The target is a ribbon-helix-helix CopG domain-containing protein from Lactobacillaceae: MVNKSKKVSTHIELDEDDNLDLQHMAKSEKISKKELIQNIIQSYLHEQRVSELLPNMIDQNHRLAEFLNDVKELLVANSLSLNQIKSLLYEQAGLDDEFNEEAKKILNDDRQTFNDEESGDNE

The starting design is a 66-residue minibinder: SSEIKKYIVSTIETIELAESLIAQAAGDKELVKMLKEAKAQPKKNLPSLIVIYKEEEALEKKKKGN

Here is the predicted structure of the unmutated complex.
């Protein structure tokens, strides 16, 4: 998100003990209390995004890259059959729910997409 | 930040591999369709990875700048 100039003021009330702790921490770090609070909030929101999103995206990409390398080897071997590629798609899909849904769509559309074959256009 | 950058690069490389295979499979419409559908997930993930990367870079600069 590129949001470099917009800031919003927000009013919050803190427990007295929390406020004193934050003042002490800010003094120890030689920054303002405002700056300390901003850093804490930014770090918390960042940690939430990382923990929620990153592991799944890394795993999905790793599995897909392995699958694509398998497809590459089959294409290079010149022994490729469509059934072999479809079998690899089904195996990989068992490890990734979103990929499984896409693989099923590809296989189900095969019969109907071929009705448009070369009837006067190219992609 | 260098860890997230590595994952962004890996995601881009996966997209590029899929596009290369699409080109190699161009005469097989079913295989091309399968590869296009498979490419959709890393393309969908890439914006989120970039946001995470920029946030981490900004947090690191704050720590080093102080």
């Amino acid at each position: 998100m590129v949001n470099k100039s917009k800031k919003v003021s927000t009013h919050i009330e803190l427990d007295e003990d929390d406020n004193l702790d934050l003042q002490h921490m800010a003094k120890s770090e030689k920054i303002s209390k405002k700056e300390l609070i901003q850093n804490i909030i930014q770090s918390y929101l960042h940690e939430q995004r990382v923990s929620e999103l990153l592991p799944n995206m890394i795993d999905q990409n790793h599995r897909l890259a392995e699958f694509l390398n398998d497809v590459k080897e089959l294409l290079v071997a010149n022994s490729l059959s469509l059934n072999q590629i479809k079998s690899l798609l089904y195996e990989q899909a068992g490890l990734d729910d979103e990929f499984n849904e896409e693989a099923k769509k590809i296989l189900n559309d095969d019969r109907q997409t071929f009705n448009d074959e070369e009837s006067g256009d190219n992609e | 930040s260098s860890e997230i950058k590595k994952y962004i690069v890996s995601t881009i490389e996966t997209i590029e591999l899929a596009e290369s295979l699409i080109a190699q499979a161009a005469g097989d419409k079913e295989l091309v369709k399968m590869l296009k559908e498979a490419k959709a997930q890393p393309k969908k993930n890439l914006p989120s990875l970039i946001v995470i990367y920029k946030e981490e870079e900004a947090l690191e600069k704050k720590k080093k700048g102080n």

The site runs along a helical stretch of the target. At its polar end, target N39, Q42, S43, H46 and R49 meet the end of the binder's second helix. Farther along, target L54, M57, I58, L64, L68 and V71 form a hydrophobic strip, interrupted by target Q60 and N61, that both binder helices touch. Below, target residues are marked as such, and all others are the binder's. The structures are computed, so read every effect on binding as a prediction, not a measurement.

Are L17V, A18S and E56F predicted to make the binder less effective?

Result: Yes, far less effective. In the starting design, L17 and A18 on the first helix rest against target L68, and E56 on the second lies against target H46. The variant has no reliable placement, so its contacts are unknown. Thinner hydrophobic cover for target L68 is one possible cause, but the phenylalanine could also matter.

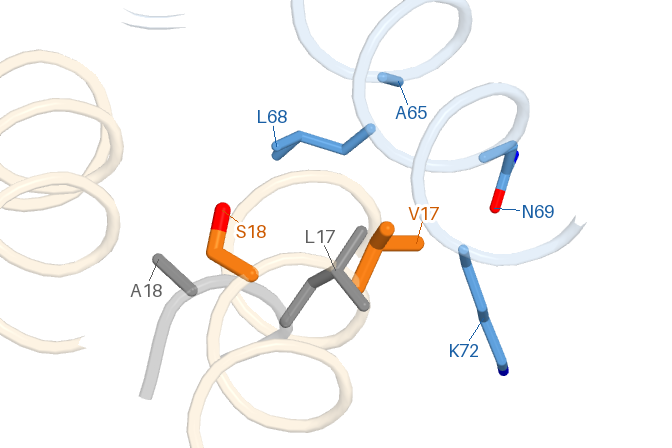
L17V and A18S are shown with target A65, L68, N69 and K72, with old side chains gray, new ones orange and target residues blue. Only one of the repeated predictions is pictured each time, with dashes for its possible hydrogen bonds; only those that persist from model to model count as bonds in the text.

Would L21E with Q41R be expected to give me a better binder than I have now?

Result: No, a far worse one. L21 nestles against target L68, V71 and K72, while Q41 hydrogen-bonds to target Q60. No dependable complex emerges for the variant. A charge in that hydrophobic patch is plausibly costly, though the arginine may share the blame.

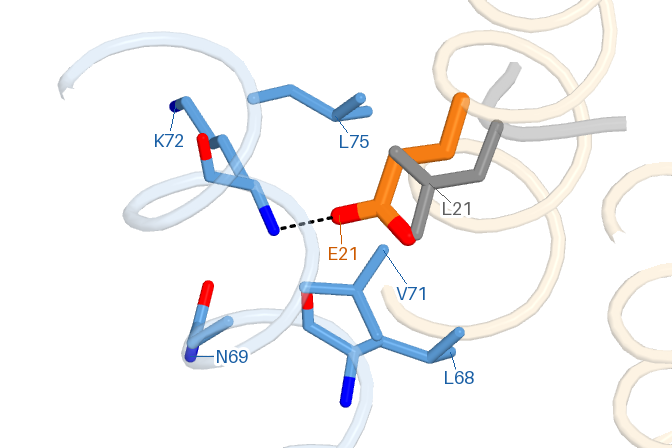
L21E is shown with target L68, V71, K72 and L75.

Do L31Q and N45Y hurt predicted binding?

Result: Yes, severely. L31 only grazes target L75, but N45, midway along the second helix, touches target M57 and hydrogen-bonds to target Q60. Tyrosine may be too bulky there, although the variant's placement is too uncertain to show it.

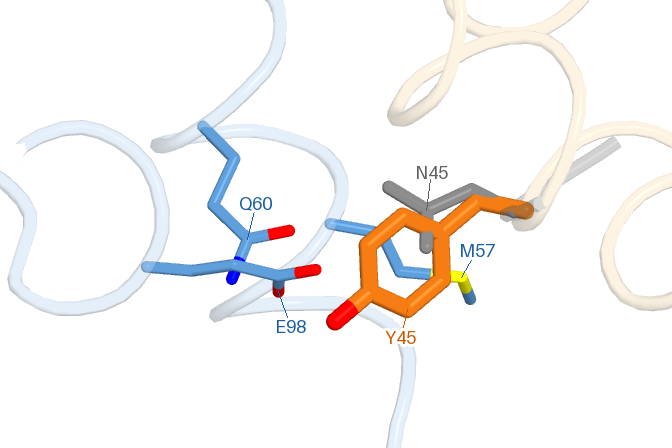
N45Y, overlaid on the earlier design's pose, is shown with target M57, Q60 and E98.

Do E30Q and K33R render the modelled binder less effective?

Result: No, it is about equally effective. Neither second-helix position holds a lasting target contact before or after. A18 loses touch with target L68 at no evident cost, and the starting design remains the incumbent.

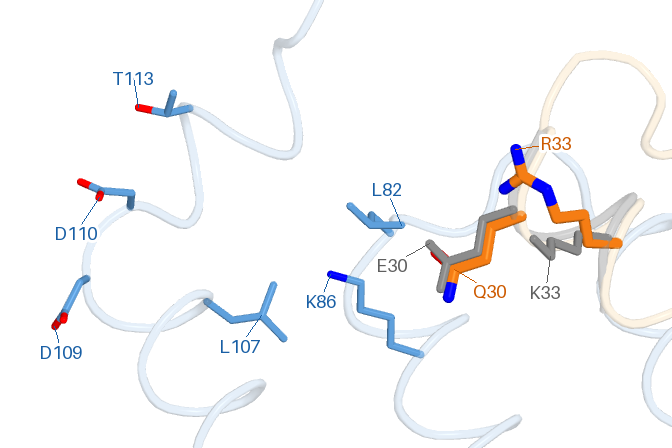
E30Q and K33R are shown with target L82, K86, D109 and D110.

Would ordering V32K with A38K get me a better predicted binder?

Result: No, an equivalent one. Position 32 stays out of contact. A38 just brushes target L64, whereas lysine's long chain lies against target L64 and F67, and the binder shifts. The extra contact brings no clear gain, so neither mutation is kept.

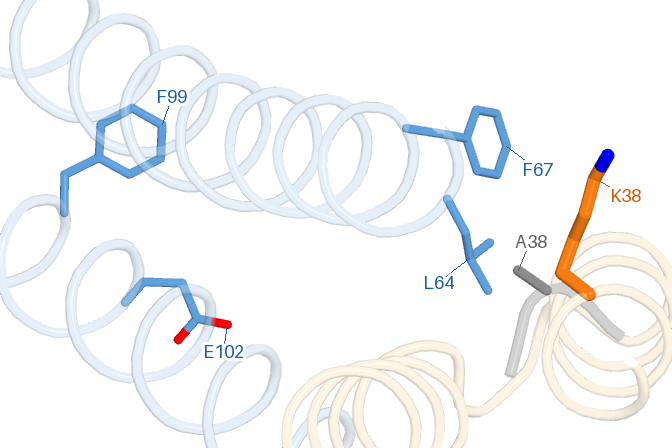
A38K is shown with target L64, F67, F99 and E102.

Are T14V, M34L and K62L expected to hurt binding?

Result: Yes, they hurt it. T14, on the first helix, hydrogen-bonds to target N61 and touches target L64 and A65. K62 hydrogen-bonds to target N39 and Q42, while M34 has no stable contact. Valine and leucine side chains cannot make those bonds, but without a trustworthy pose the cause stays unresolved.

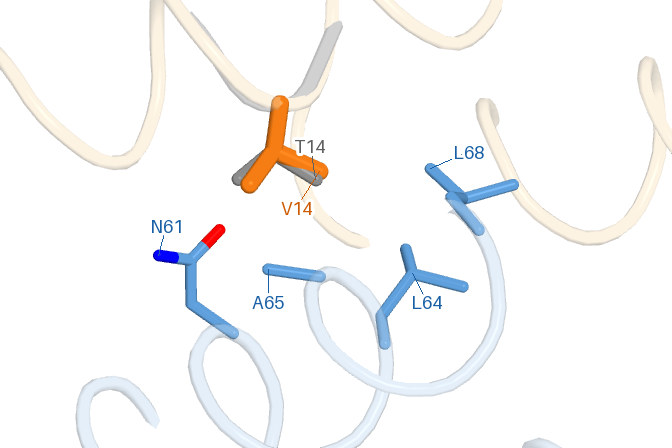
T14V, overlaid on the earlier design's pose, is shown with target N61, L64, A65 and L68.

Are I4T and T14S predicted to leave the binder less effective?

Result: Probably, yes. Position 4 loses its contact with target L54. S14 keeps the bond to target N61 and still touches target L64, but lets go of target A65. The binder shifts, bringing L21 and A25 onto target L75 and L35 onto target V71. Those gains seem not to offset the lost packing, and the incumbent stays.

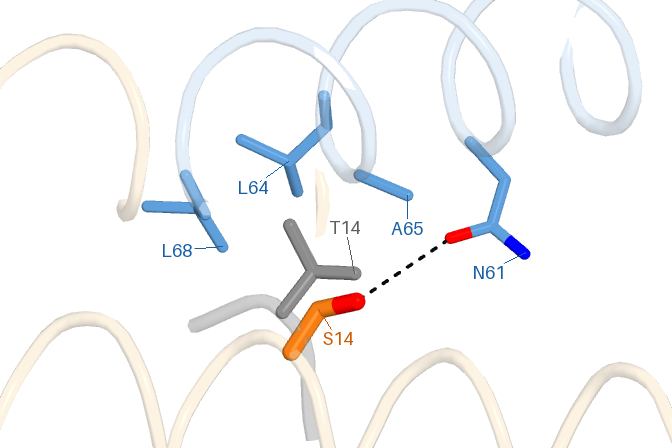
T14S is shown with target N61, L64, A65 and L68.

Should I expect a better binder from K5L, T14L and P42L?

Result: Yes, a better one, which becomes the incumbent. L14 gives up threonine's bond to target N61 and settles against target A65 and L68. L42 touches target L64 as proline did, and position 5 remains out of contact. In the shifted pose, T11 replaces S10 in bonding to target N61, L35 meets target V71, and A38 meets target F67. Leucine plausibly suits the hydrophobic strip and favors a helix more than proline does, but no single mutation can be credited.

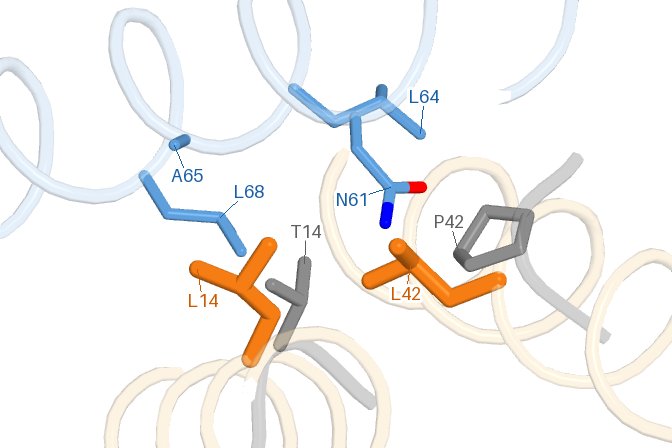
T14L and P42L are shown with target N61, L64, A65 and L68.

Do E55S and L59F hurt computed binding?

Result: Yes, greatly. At the polar end, E55 hydrogen-bonds to target H46 and forms a salt bridge with target R49. Serine hydrogen-bonds to both but has no charge. L59 spans target Q42, S43 and H46, while phenylalanine touches only target S43. Either the missing charge pair or the poorer fit could explain the drop.

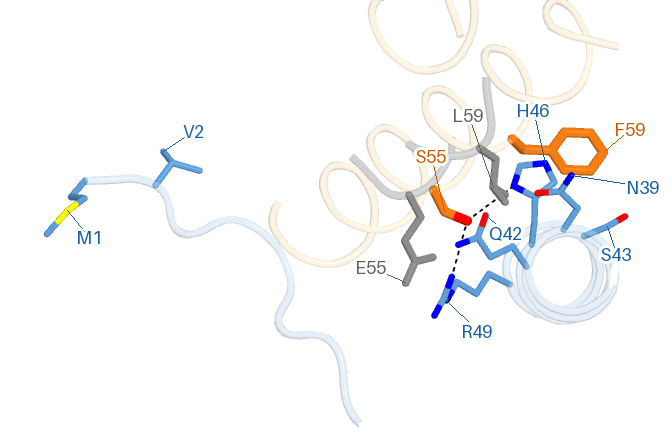
E55S and L59F are shown with target Q42, S43, H46 and R49.

Do D28T and E55F make the binder less effective in the prediction?

Result: Yes, much less effective. D28 sits in a loop with no regular target partner, so suspicion falls on the loss of E55's bonds to target H46 and R49. This is only an inference, since the variant cannot be placed with confidence.

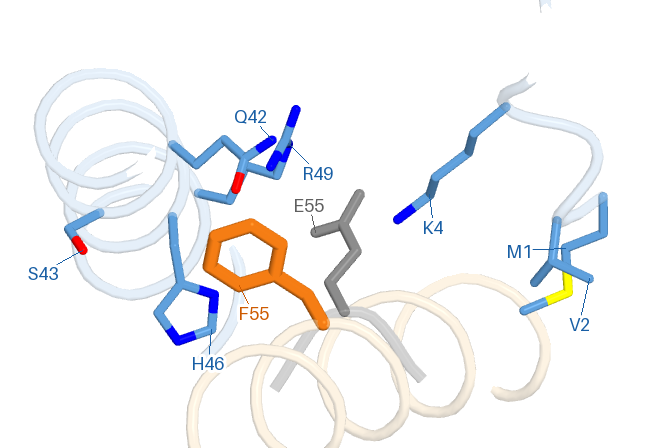
E55F is shown with target Q42, S43, H46 and R49.

Would Y7Q with L17E be predicted to beat the incumbent?

Result: Yes, it is better, and both mutations carry forward. On the first helix, Y7 leans on target I58. Glutamine keeps that contact, adds target L54 and hydrogen-bonds to target N61. E17 lies against target L68 as leucine did, presumably through its hydrocarbon stem. Elsewhere, E3 reaches target L54, and S48 and I52 reach target L53, while S48 leaves target M57 and L59 leaves target S43. The new hydrogen bond may help, but its effect is not isolated.

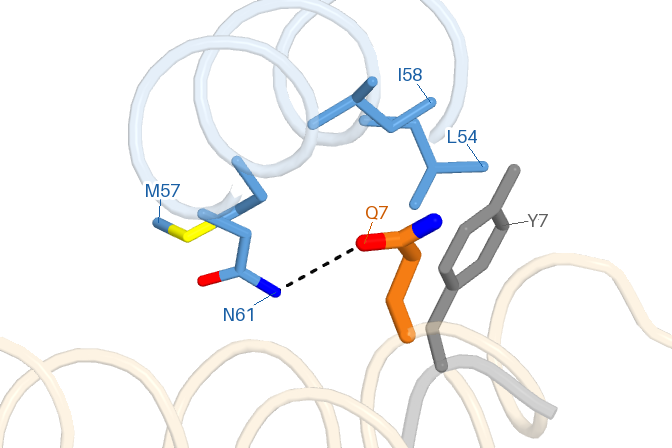
Y7Q is shown with target L54, M57, I58 and N61.

Do P47A and I52L hurt modelled binding?

Result: No, they help, and this variant becomes the incumbent. Position 52 moves from target R49 and L53 to target V50, a natural hydrophobic partner for leucine. Position 47 makes no steady contact either way, but removing proline may stabilize the second helix. N45 gains a bond to target N61 as Q7 loses its own, and S48 returns from target L53 to target M57. Either mutation could be responsible.

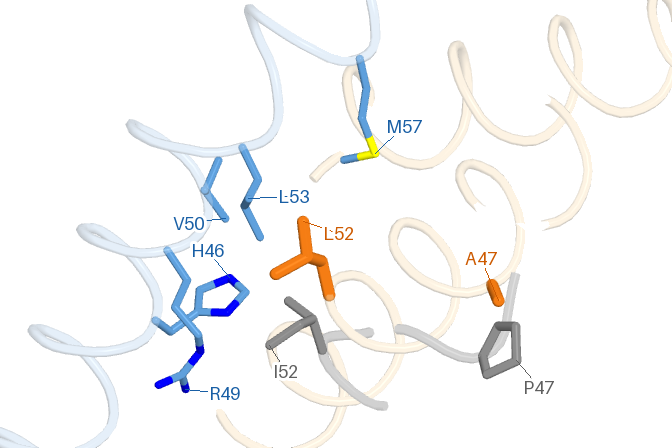
I52L and P47A are shown with target R49, V50, L53 and M57.

Are V32Y and E56Q expected to make the binder less effective?

Result: No, it is about as effective, and the incumbent stays. Position 32 again has no target partner. Q56 rests on target H46 as glutamate did and adds a hydrogen bond to it, while A25 slips off target L75. The charge at position 56 appears dispensable.

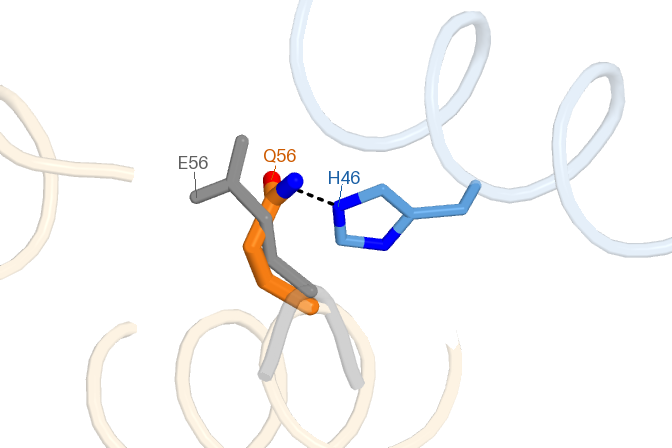
E56Q is shown with target H46.

Would ordering E55K, E56Q and L59Y give me a better predicted binder?

Result: No, a much worse one. K55 loses the salt bridge with target R49 and scarcely reaches target H46. Y59 hydrogen-bonds to target S43 but leaves target Q42, and Q56 again bonds to target H46. Farther off, I4 gains target L54, but L14 loses target N61 and N45 loses target M57 and Q60. Because E56Q is tolerated in the previous variant, the charge reversal and the bulky tyrosine are the likelier causes.

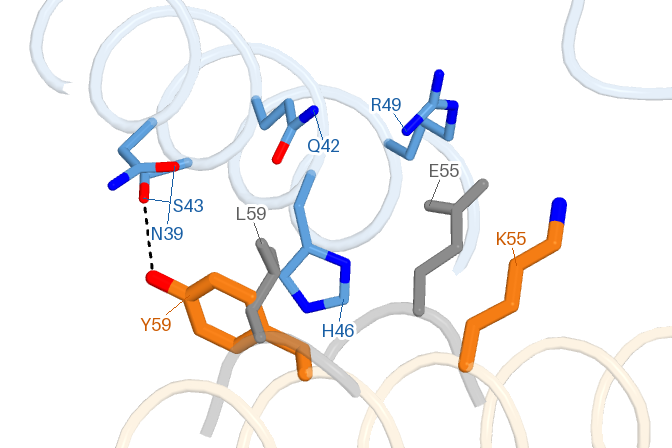
L59Y and E55K are shown with target Q42, S43, H46 and R49.

Are M34Q and K36R predicted to hurt binding?

Result: No, binding is essentially unchanged, and neither is kept. M34 lies against target F67, which glutamine only skims, and position 36 stays out of contact. L52 picks up target L53. The methionine contact seems to be minor or easily offset.

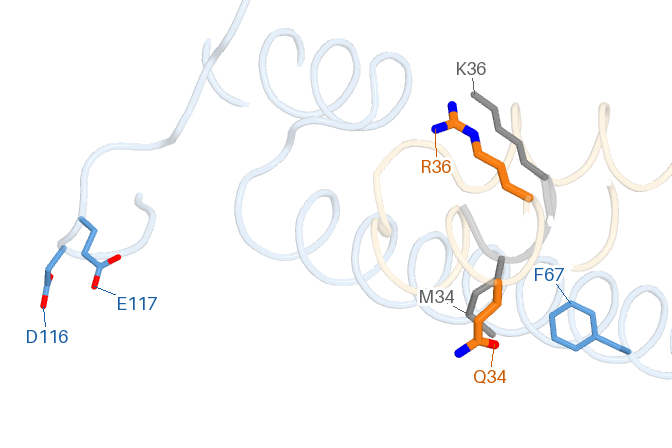
M34Q and K36R are shown with target F67, D116 and E117.

Do Q7F, K39A and L59K render the modelled binder less effective?

Result: Yes, less effective. F7 extends beyond target I58 to target L54, M57 and N61, while position 39 remains uninvolved. K59 hydrogen-bonds to target S43 and pairs with target E47, but gives up leucine's packing against target Q42 and H46. E17 also gains a salt bridge with target K72, and E56 a bond to target H46. With so much gained, the contacts do not readily explain the result, though losing L59's fit may outweigh the rest.

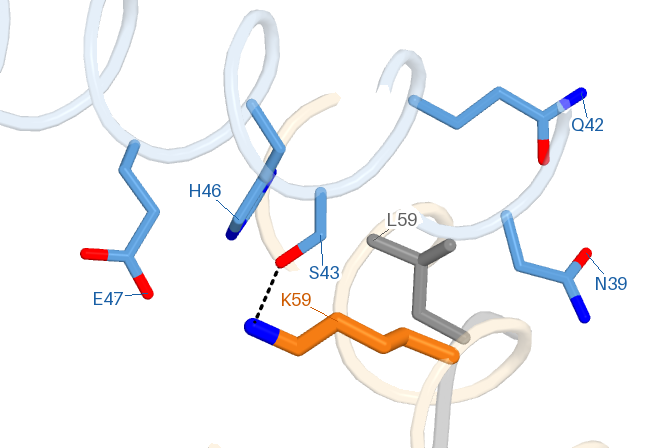
L59K is shown with target Q42, S43, H46 and E47.

Can I expect a better binder from K44D, N45A and E56L?

Result: No, a far worse one. Alanine cannot make N45's hydrogen bonds to target Q60 and N61 and hardly reaches target M57. Q41 also stops packing against target Q60. Position 44 has no lasting contact and L56 still touches target H46, so the loss of the asparagine is the most plausible cause.

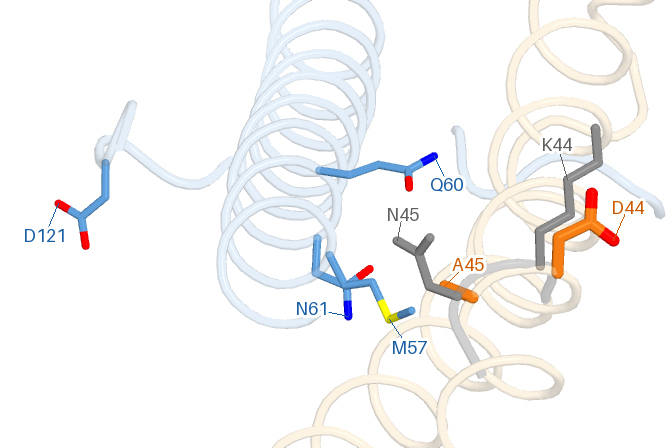
N45A and K44D are shown with target M57, Q60, N61 and D121.

Do A26L, K44R and E56T hurt predicted binding?

Result: Yes, they hurt it. Neither loop position 26 nor position 44 engages the target. T56 hydrogen-bonds to target H46 but no longer lies against it, perhaps because threonine is too short. I4 and L52 gain packing, while L14, L35 and N45 lose packing against target N61, F67 and M57, respectively. The cause may therefore be spread along the interface.

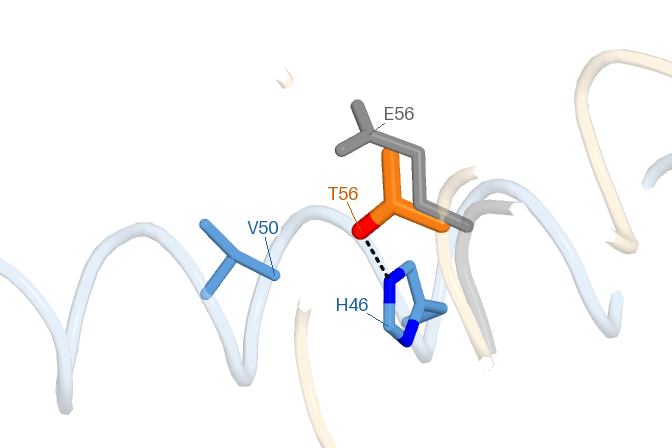
E56T is shown with target H46 and V50.

The best design overall carries K5L, Y7Q, T14L, L17E, P42L, P47A and I52L. It is predicted to bind far better than the start, with moderate confidence in its modelled interface.

Its sequence is: SSEILKQIVSTIELIEEAESLIAQAAGDKELVKMLKEAKAQLKKNLASLIVLYKEEEALEKKKKGN

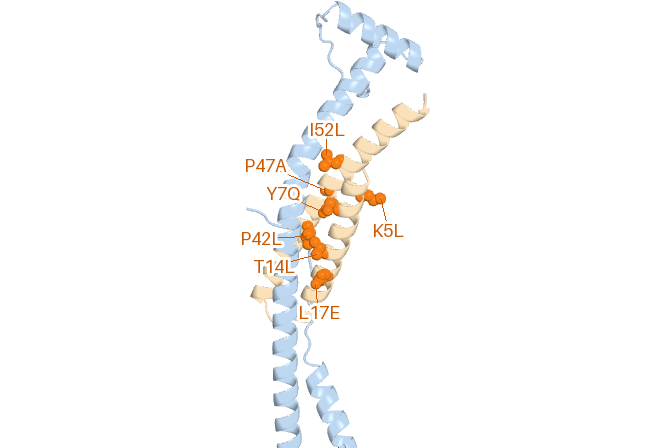
The final complex is shown with the target pale blue, the binder pale orange and side chains that differ from the start as orange spheres.

What does this target want from a binder?

The predictions favor nonpolar cover along the hydrophobic strip: L14, A18 and L21 around target L68, L31 and L35 on target V71, L42 on target L64, L49 on target M57, and L52 on target V50. Glutamine at 7 and glutamate at 17 fit alongside these, and both variants that replace a second-helix proline improve, though each carries other mutations. In the middle, the models favor neutral hydrogen-bonding side chains, with T11, Q41 and N45 serving target Q60 and N61. At the polar end, they favor an acidic E55 for target R49, glutamate or glutamine at 56 against target H46, and leucine at 59 across target Q42, S43 and H46.

The changes to avoid, all inferred from combined mutations, are removing the acid at 55, placing an aromatic residue or lysine at 59, swapping N45 for alanine or tyrosine, and introducing a charge at 21. Extra contacts alone do not ensure better predicted binding.